Substitutions in a minibinder against ribosomal protein S18-alanine N-acetyltransferase

The binder covered a surface of ribosomal protein S18-alanine N-acetyltransferase formed by several strands, their adjoining loops and a short stretch of helix. Acidic side chains lay there alongside arginines and nonpolar patches.

Target sequence: MNSWWFLPSPPVVEEAAPSDHAVLAEIHERSFPSGWGDDDLSALARQPGVTILQARRSSLFGSRSILGFVILRVAADEAEVLTIAVDPRQRQRGVGALLMRHALSRLYADRVASLFLEVDAANAPALALYRRLGFRKVGERRGYYRDSAGDGGALVMRVDLA

Starting binder, a 76-residue miniprotein: PRSLEDRLRAFVMRLFRSAISRDRSESDFLAELRELAGKPSATIRVDGEDETFTSDQTRILVAIAKEYIKFRRRRA

Folding the sequences together gives this model.
């Protein structure tokens, strides 16, 4: 008997509610040495042009879990990624790609012309994902990520949407 | 059409991307903006474009930059 009908539903991307910020803060703390707290996320969400998108999974039994999130800031026709974090305890692959593809689709629909992000130069998996999504390097900064295995440099990357 | 505040916010975003590309501190840019807000006008060049701001507009840039630095310095 094939039992795949009992597997969790595929994750969906949605805007985070204020009640989710505590869980997002926990994910951020697990993902970065200097994570943002619940109050920081709430303050960010109130800023003009800021959107928090989360990847959420529901099971057939009604349980829900947040797998990761991305925060975008839009001003005029430009956007930037303020952070992206995937819960390291979740084993589902492709959550970062899912979040980024949804973000790009949303920004395109909103007629945003470009999206920028900063990424640790030593983070090869993230760099590979962003290049696949059409991002190109447009700058760099030395010593930005202190826990990096490399020189701590950051790359600034850009993708054009329109 | 885009509001003045929206355009000033986009300018701050471009300014700090330029600072990162030149390996300059965002705090140093904030200090420079504060000095300019004490003058009748200021011209700032970012990415080959000059833009001139009144003292009131520079004060708005300072406010936006303070919020921007608060979260970028913690972790991006």
């Amino acid at each position: 008997m094939n039992s795949w009908w009992f597997l969790p539903s595929p994750p969906v991307v949605e805007e985070a509610a204020p009640s989710d910020h505590a869980v997002l803060a926990e994910i951020h703390e697990r993902s970065f040495p200097s994570g943002w707290g619940d109050d920081d996320l709430s303050a960010l969400a109130r800023q003009p042009g800021v959107t928090i998108l989360q990847a959420r999974r529901s099971s057939l039994f009604g349980s829900r879990s947040i797998l990761g999130f991305v925060i975008l800031r839009v001003a005029a026709d430009e956007a930037e990624v303020l952070t992206i974090a995937v819960d390291p305890r979740q084993r589902q692959r492709g959550v970062g790609a899912l979040l980024m593809r949804h973000a790009l689709s949303r920004l395109y629909a909103d007629r945003v012309a470009s999206l920028f992000l900063e990424v640790d130069a030593a983070n090869a998996p993230a760099l590979a994902l962003y290049r696949r999504l059409g991002f190109r390097k447009v700058g760099e900064r030395r010593g930005y990520y202190r826990d990096s295995a490399g020189d701590g440099g950051a790359l600034v990357m850009r993708v054009d949407l329109a | 059409p885009r509001s003045l505040e929206d355009r000033l916010r986009a300018f701050v975003m471009r300014l700090f991307r330029s600072a990162i590309s030149r390996d300059r501190s965002e705090s140093d840019f904030l200090a420079e903006l504060r000095e300019l807000a004490g003058k009748p006008s200021a011209t700032i060049r970012v990415d080959g474009e000059d833009e001139t701001f009144t003292s009131d507009q520079t004060r708005i840039l300072v406010a936006i930059a303070k919020e921007y630095i608060k979260f970028r310095r913690r972790r991006a």

The binder met this surface mainly through helices 1 and 3. Each round altered the running best and was compared with it. All structures, and all gains, losses and neutral effects, were computational estimates rather than measurements.

Round 1 changed binder Arg75 to His in helix 3, where the arginine rested against target Phe32. Weaker binding was computed. The variant had no reliable pose, but the shorter, mostly uncharged histidine may have lacked the necessary reach or charge.

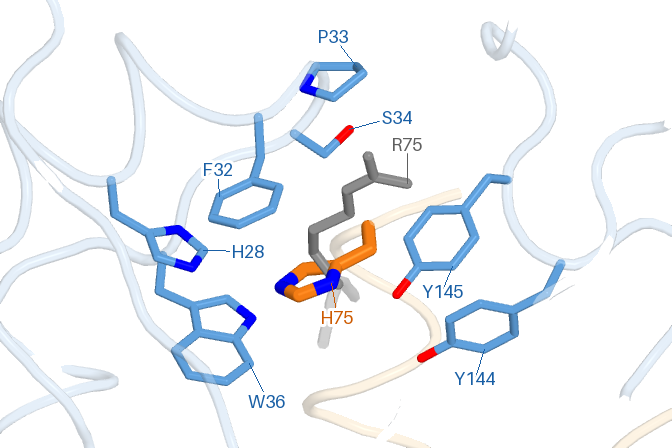
Arg75 to His near target Phe32 and Trp36, with the old side chain gray, the new one orange and target residues blue. Dashes in these pictures mark polar contacts in a single prediction; the discussion ignores those that don't recur across predictions.

Round 2 changed binder Arg14 to Thr in helix 1, replacing a side chain that lay against target Glu78. The predicted hold on the target was far looser. No dependable placement emerged; threonine probably could not replace a long, positive partner for the glutamate.

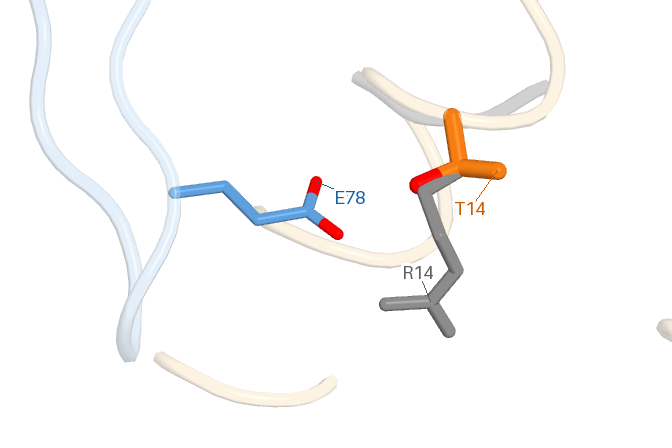
Arg14 to Thr near target Glu78, with the variant overlaid on the earlier design's pose.

In round 3, binder Ser21 of helix 1, which only grazed target Val138, Gly139 and Glu140, became Val. Predicted affinity moved upward. Valine settled against Gly139, whose lack of a side chain plausibly left room for a small nonpolar group. This variant became the running best.

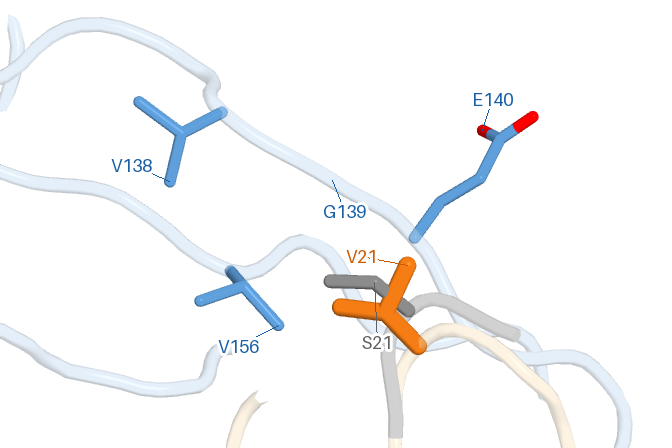
Ser21 to Val beside target Val138, Gly139 and Glu140.

Round 4 changed Arg2 to Glu in the binder's opening loop. The arginine touched target Ala76 and hydrogen-bonded to its backbone. The calculation gave weaker binding. Glutamate kept the contact but lost the bond, and its charge may have been unwelcome near target Asp77.

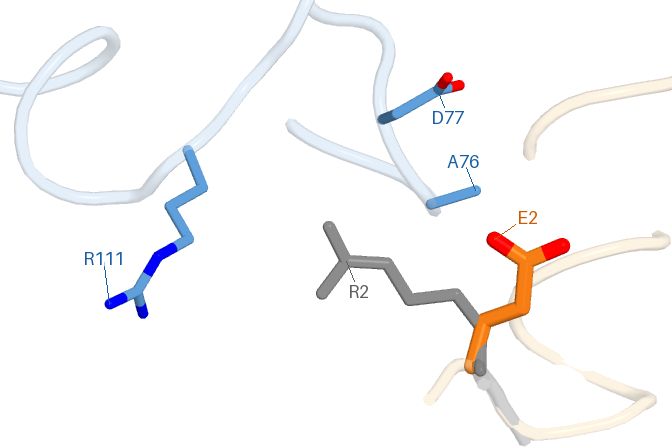
Arg2 to Glu near target Ala76 and Asp77.

Round 5 changed binder Asp6 to Glu in helix 1. The aspartate touched target Ala75 and Ala76 and hydrogen-bonded to the Ala76 backbone. The modelled hold loosened. Glutamate retained only the Ala76 contact, and binder Arg2 also lost its bond to that backbone. Moving the carboxylate outward apparently disturbed both bonds.

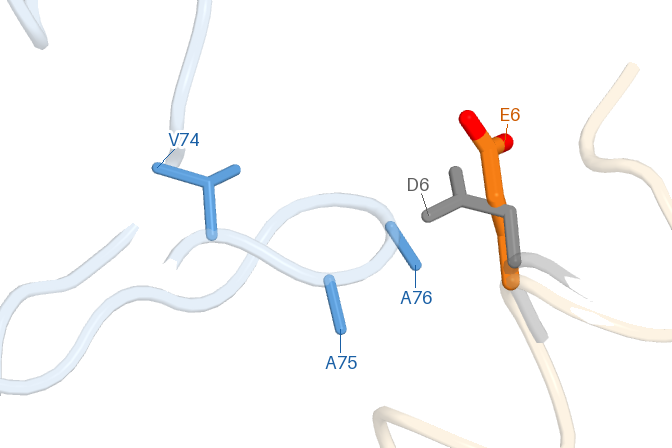
Asp6 to Glu beside target Ala75 and Ala76.

In round 6, binder Glu67 of helix 3, which leaned on target Gln47, became Asn. Predicted affinity hardly moved. Asparagine hydrogen-bonded to Gln47, perhaps an even exchange for the earlier contact, and the running best kept Glu67.

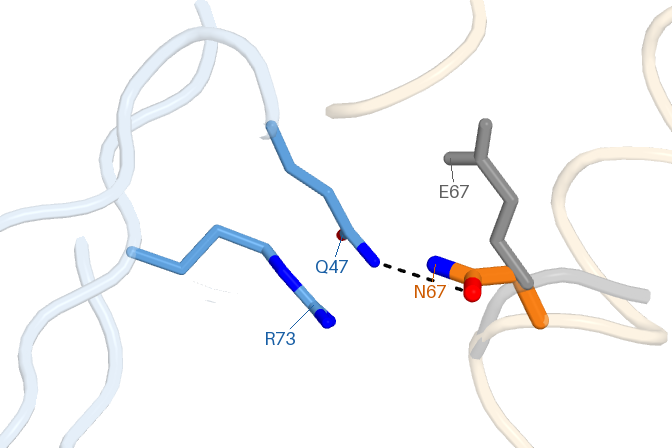
Glu67 to Asn near target Gln47 and Arg73.

Round 7 changed binder Arg9 to Lys in helix 1, where the arginine lay on target Pro48. Computed binding was weaker. Lysine merely brushed Pro48 and Ala75. Since the charge was conserved, arginine's reach and broad, flat tip were the likelier assets.

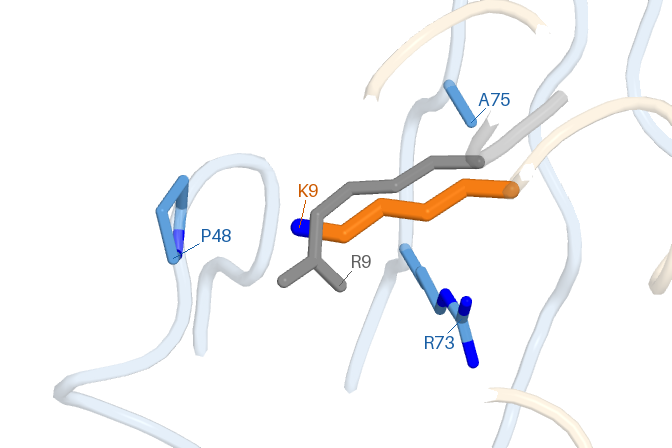
Arg9 to Lys near target Pro48 and Ala75.

Round 8 changed binder Arg14 to Tyr. In the running best, this arginine both touched target Glu78 and formed a salt bridge with it. The predicted hold was much looser, and the pose was uncertain. Neither small threonine nor bulky tyrosine had served here, suggesting a need for the positive charge they both lacked.

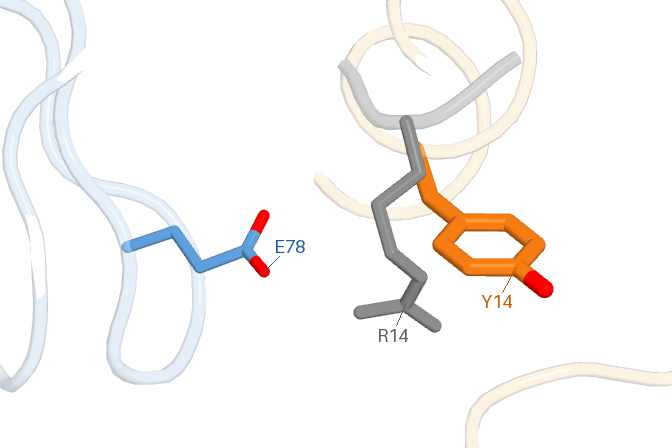
Arg14 to Tyr near target Glu78.

In round 9, binder Phe71 of helix 3, nestled against target Trp36, Asp40 and Leu44, became Leu. Modelled affinity fell sharply, and no trustworthy pose was found. Leucine, though also hydrophobic, probably could not fill the space occupied by the ring.

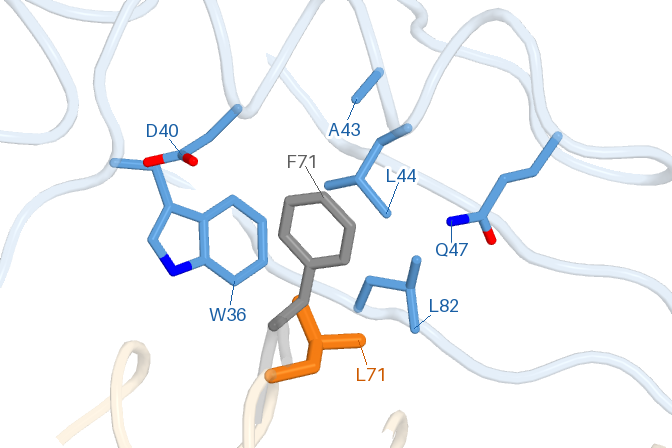
Phe71 to Leu among target Trp36, Asp40 and Leu44.

Round 10 changed binder Ile20 to Phe in helix 1, where isoleucine touched target Glu118 and Arg141. Tighter binding was computed. Phenylalanine kept both contacts, reached target Tyr144, Ala154 and Val156, and hydrogen-bonded through its backbone to Arg141. It seemed to fit this partly nonpolar patch better than isoleucine, which branches close to the backbone. Phe20 joined the running best.

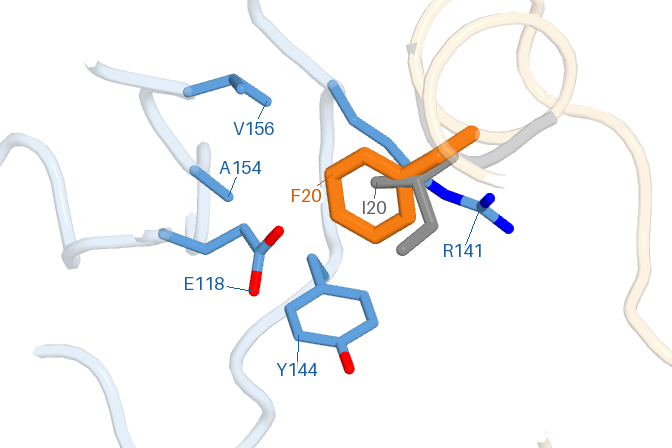
Ile20 to Phe among target Glu118, Arg141, Tyr144, Ala154 and Val156.

Round 11 changed binder Asp6 to Gln. The aspartate then touched target Ala75 and hydrogen-bonded to the Ala76 backbone. The predicted hold was neither appreciably tighter nor looser. Glutamine touched Ala76 and kept the bond, although binder Arg24 lost a backbone hydrogen bond to target Arg141, and binder Tyr68 lost its bond and contact with target Glu80. Glutamine matches glutamate in length, so keeping the Ala76 bond seemed more important than size. Asp6 stayed.

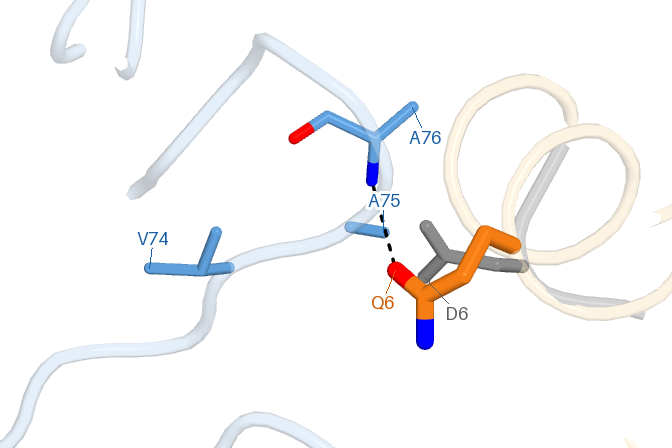
Asp6 to Gln beside target Ala75 and Ala76.

In round 12, binder Val21, seated on target Gly139, became Asn. Predicted affinity moved downward. Asparagine still touched Gly139 and added a hydrogen bond to the target Glu140 backbone, while binder Tyr68 lost contact with target Arg73. As serine had suggested, this spot seemed to prefer nonpolar surface; a new hydrogen bond may not repay the cost of shedding water.

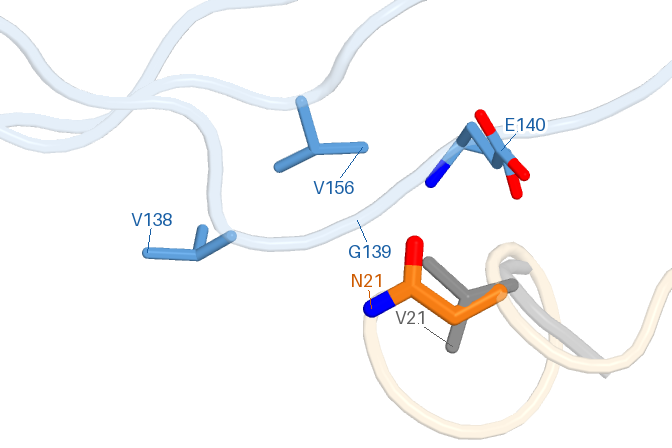
Val21 to Asn beside target Gly139 and Glu140.

Round 13 changed Asp23 to Gly in a binder loop, where the aspartate formed a salt bridge with target Arg141. The calculation gave tighter binding. Glycine scarcely reached Arg141, and binder Arg75 lost a hydrogen bond to the target Leu82 backbone. The contacts did not explain the gain, though glycine may have eased the loop's conformation. Gly23 was carried forward.

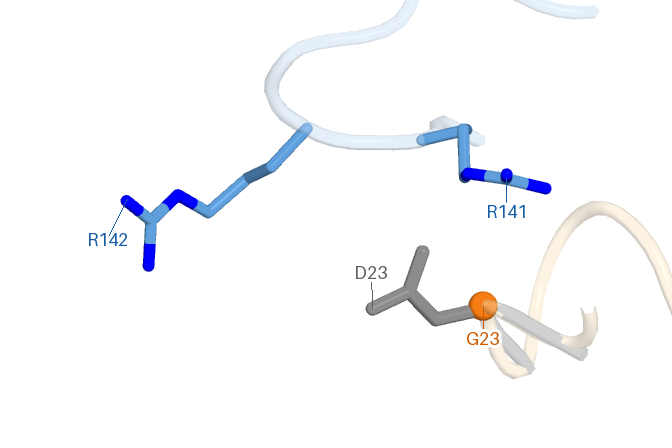
Asp23 to Gly near target Arg141 and Arg142.

Round 14 made two binder substitutions, Arg2 to Phe and Ile69 to Ala. Arg2 touched target Ala76 and Asp77, forming a salt bridge with the latter, while Ile69 in helix 3 had no lasting target contact. The modelled hold tightened. Phe2 lay against Ala76 and Asp77, and Ala69 likewise made no stable contact. Binder Asp6 gained contact with Ala76 and Arg75 regained its Leu82 bond, while the Arg24 bond to Arg141 and the Tyr68 interactions with Glu80 were lost. Position 2 apparently did not require a positive charge, but neither substitution could be credited alone. Both entered the running best.

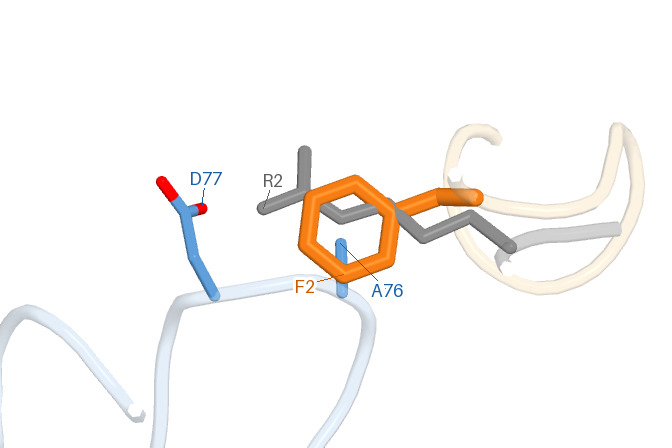
Arg2 to Phe beside target Ala76 and Asp77.

In round 15, binder Thr58 of helix 3, which made no persistent target contact, became Val. Predicted affinity stayed about level. Valine also stayed clear of the target, and binder Arg75 lost its Leu82 bond. A similarly shaped side chain away from the interface presumably mattered little, and Thr58 was kept.

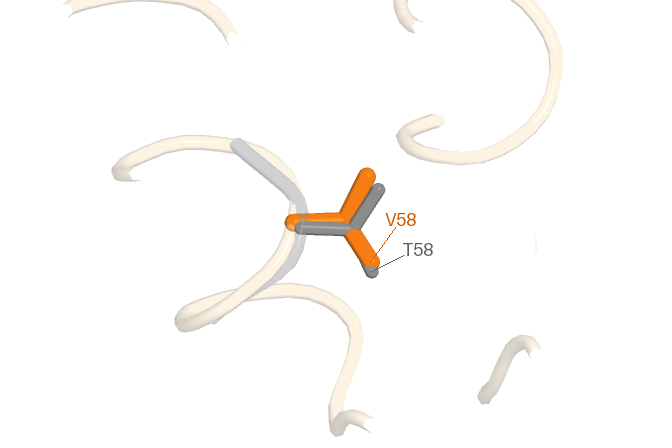
Thr58 to Val, with no target residue close enough to be drawn.

Round 16 changed binder Phe20 to Leu. The ring touched target Glu118, Arg141, Tyr144, Ala154 and Val156. Computed binding was essentially unaltered. Leucine gave up Ala154 and Val156 but kept the others, including Tyr144, which isoleucine had not reached. Reaching that tyrosine may therefore have mattered more than aromaticity. The running best retained Phe20.

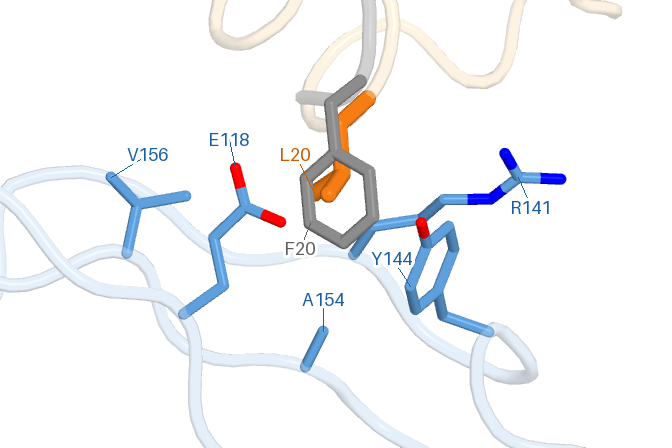
Phe20 to Leu among target Glu118, Arg141, Tyr144, Ala154 and Val156.

The best design overall was that of round 14, carrying Arg2 to Phe, Ile20 to Phe, Ser21 to Val, Asp23 to Gly and Ile69 to Ala. It was predicted to bind far better than the starting design, with a confidently modelled interface.

Final binder: PFSLEDRLRAFVMRLFRSAFVRGRSESDFLAELRELAGKPSATIRVDGEDETFTSDQTRILVAIAKEYAKFRRRRA

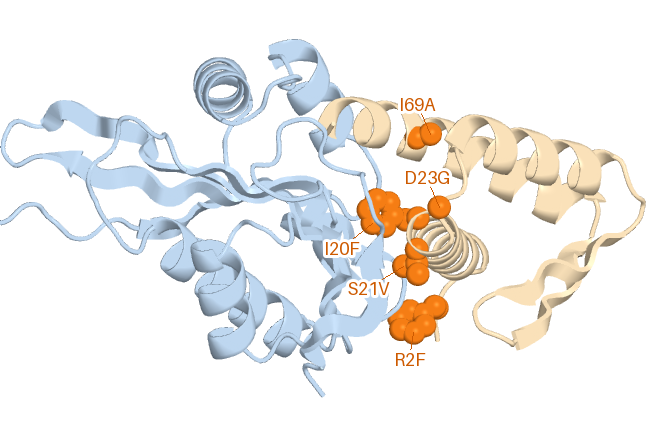
The whole final complex, with the target pale blue, the binder pale orange and side chains that differ from the start shown as orange spheres.

The predictions favored two binder anchors above all: a positive Arg14 at target Glu78, and the ring of Phe71 against target Trp36, Asp40, Ala43 and Leu44. They also favored binder Arg9 on target Pro48, and binder Arg75, which finally engaged target Trp36, Leu82 and Glu118. Three further binder arginines, never varied, formed salt bridges: Arg17 with target Glu78, Arg72 with Glu80 and Glu118, and Arg74 with Asp40. Binder Met13, also untested, lay across target Arg73 and Glu78 through Glu80.

Elsewhere on the binder, the predictions favored Phe or Leu at 20 to reach target Tyr144, nonpolar Val at 21 over target Gly139, Asp or Gln at 6 beside target Ala76, Gly at 23, and Phe2 together with Ala69. They disfavored Glu at 2 or 6, polar side chains at 21, an uncharged residue at 14, and even modest replacements such as Lys at 9, Leu at 71 or His at 75.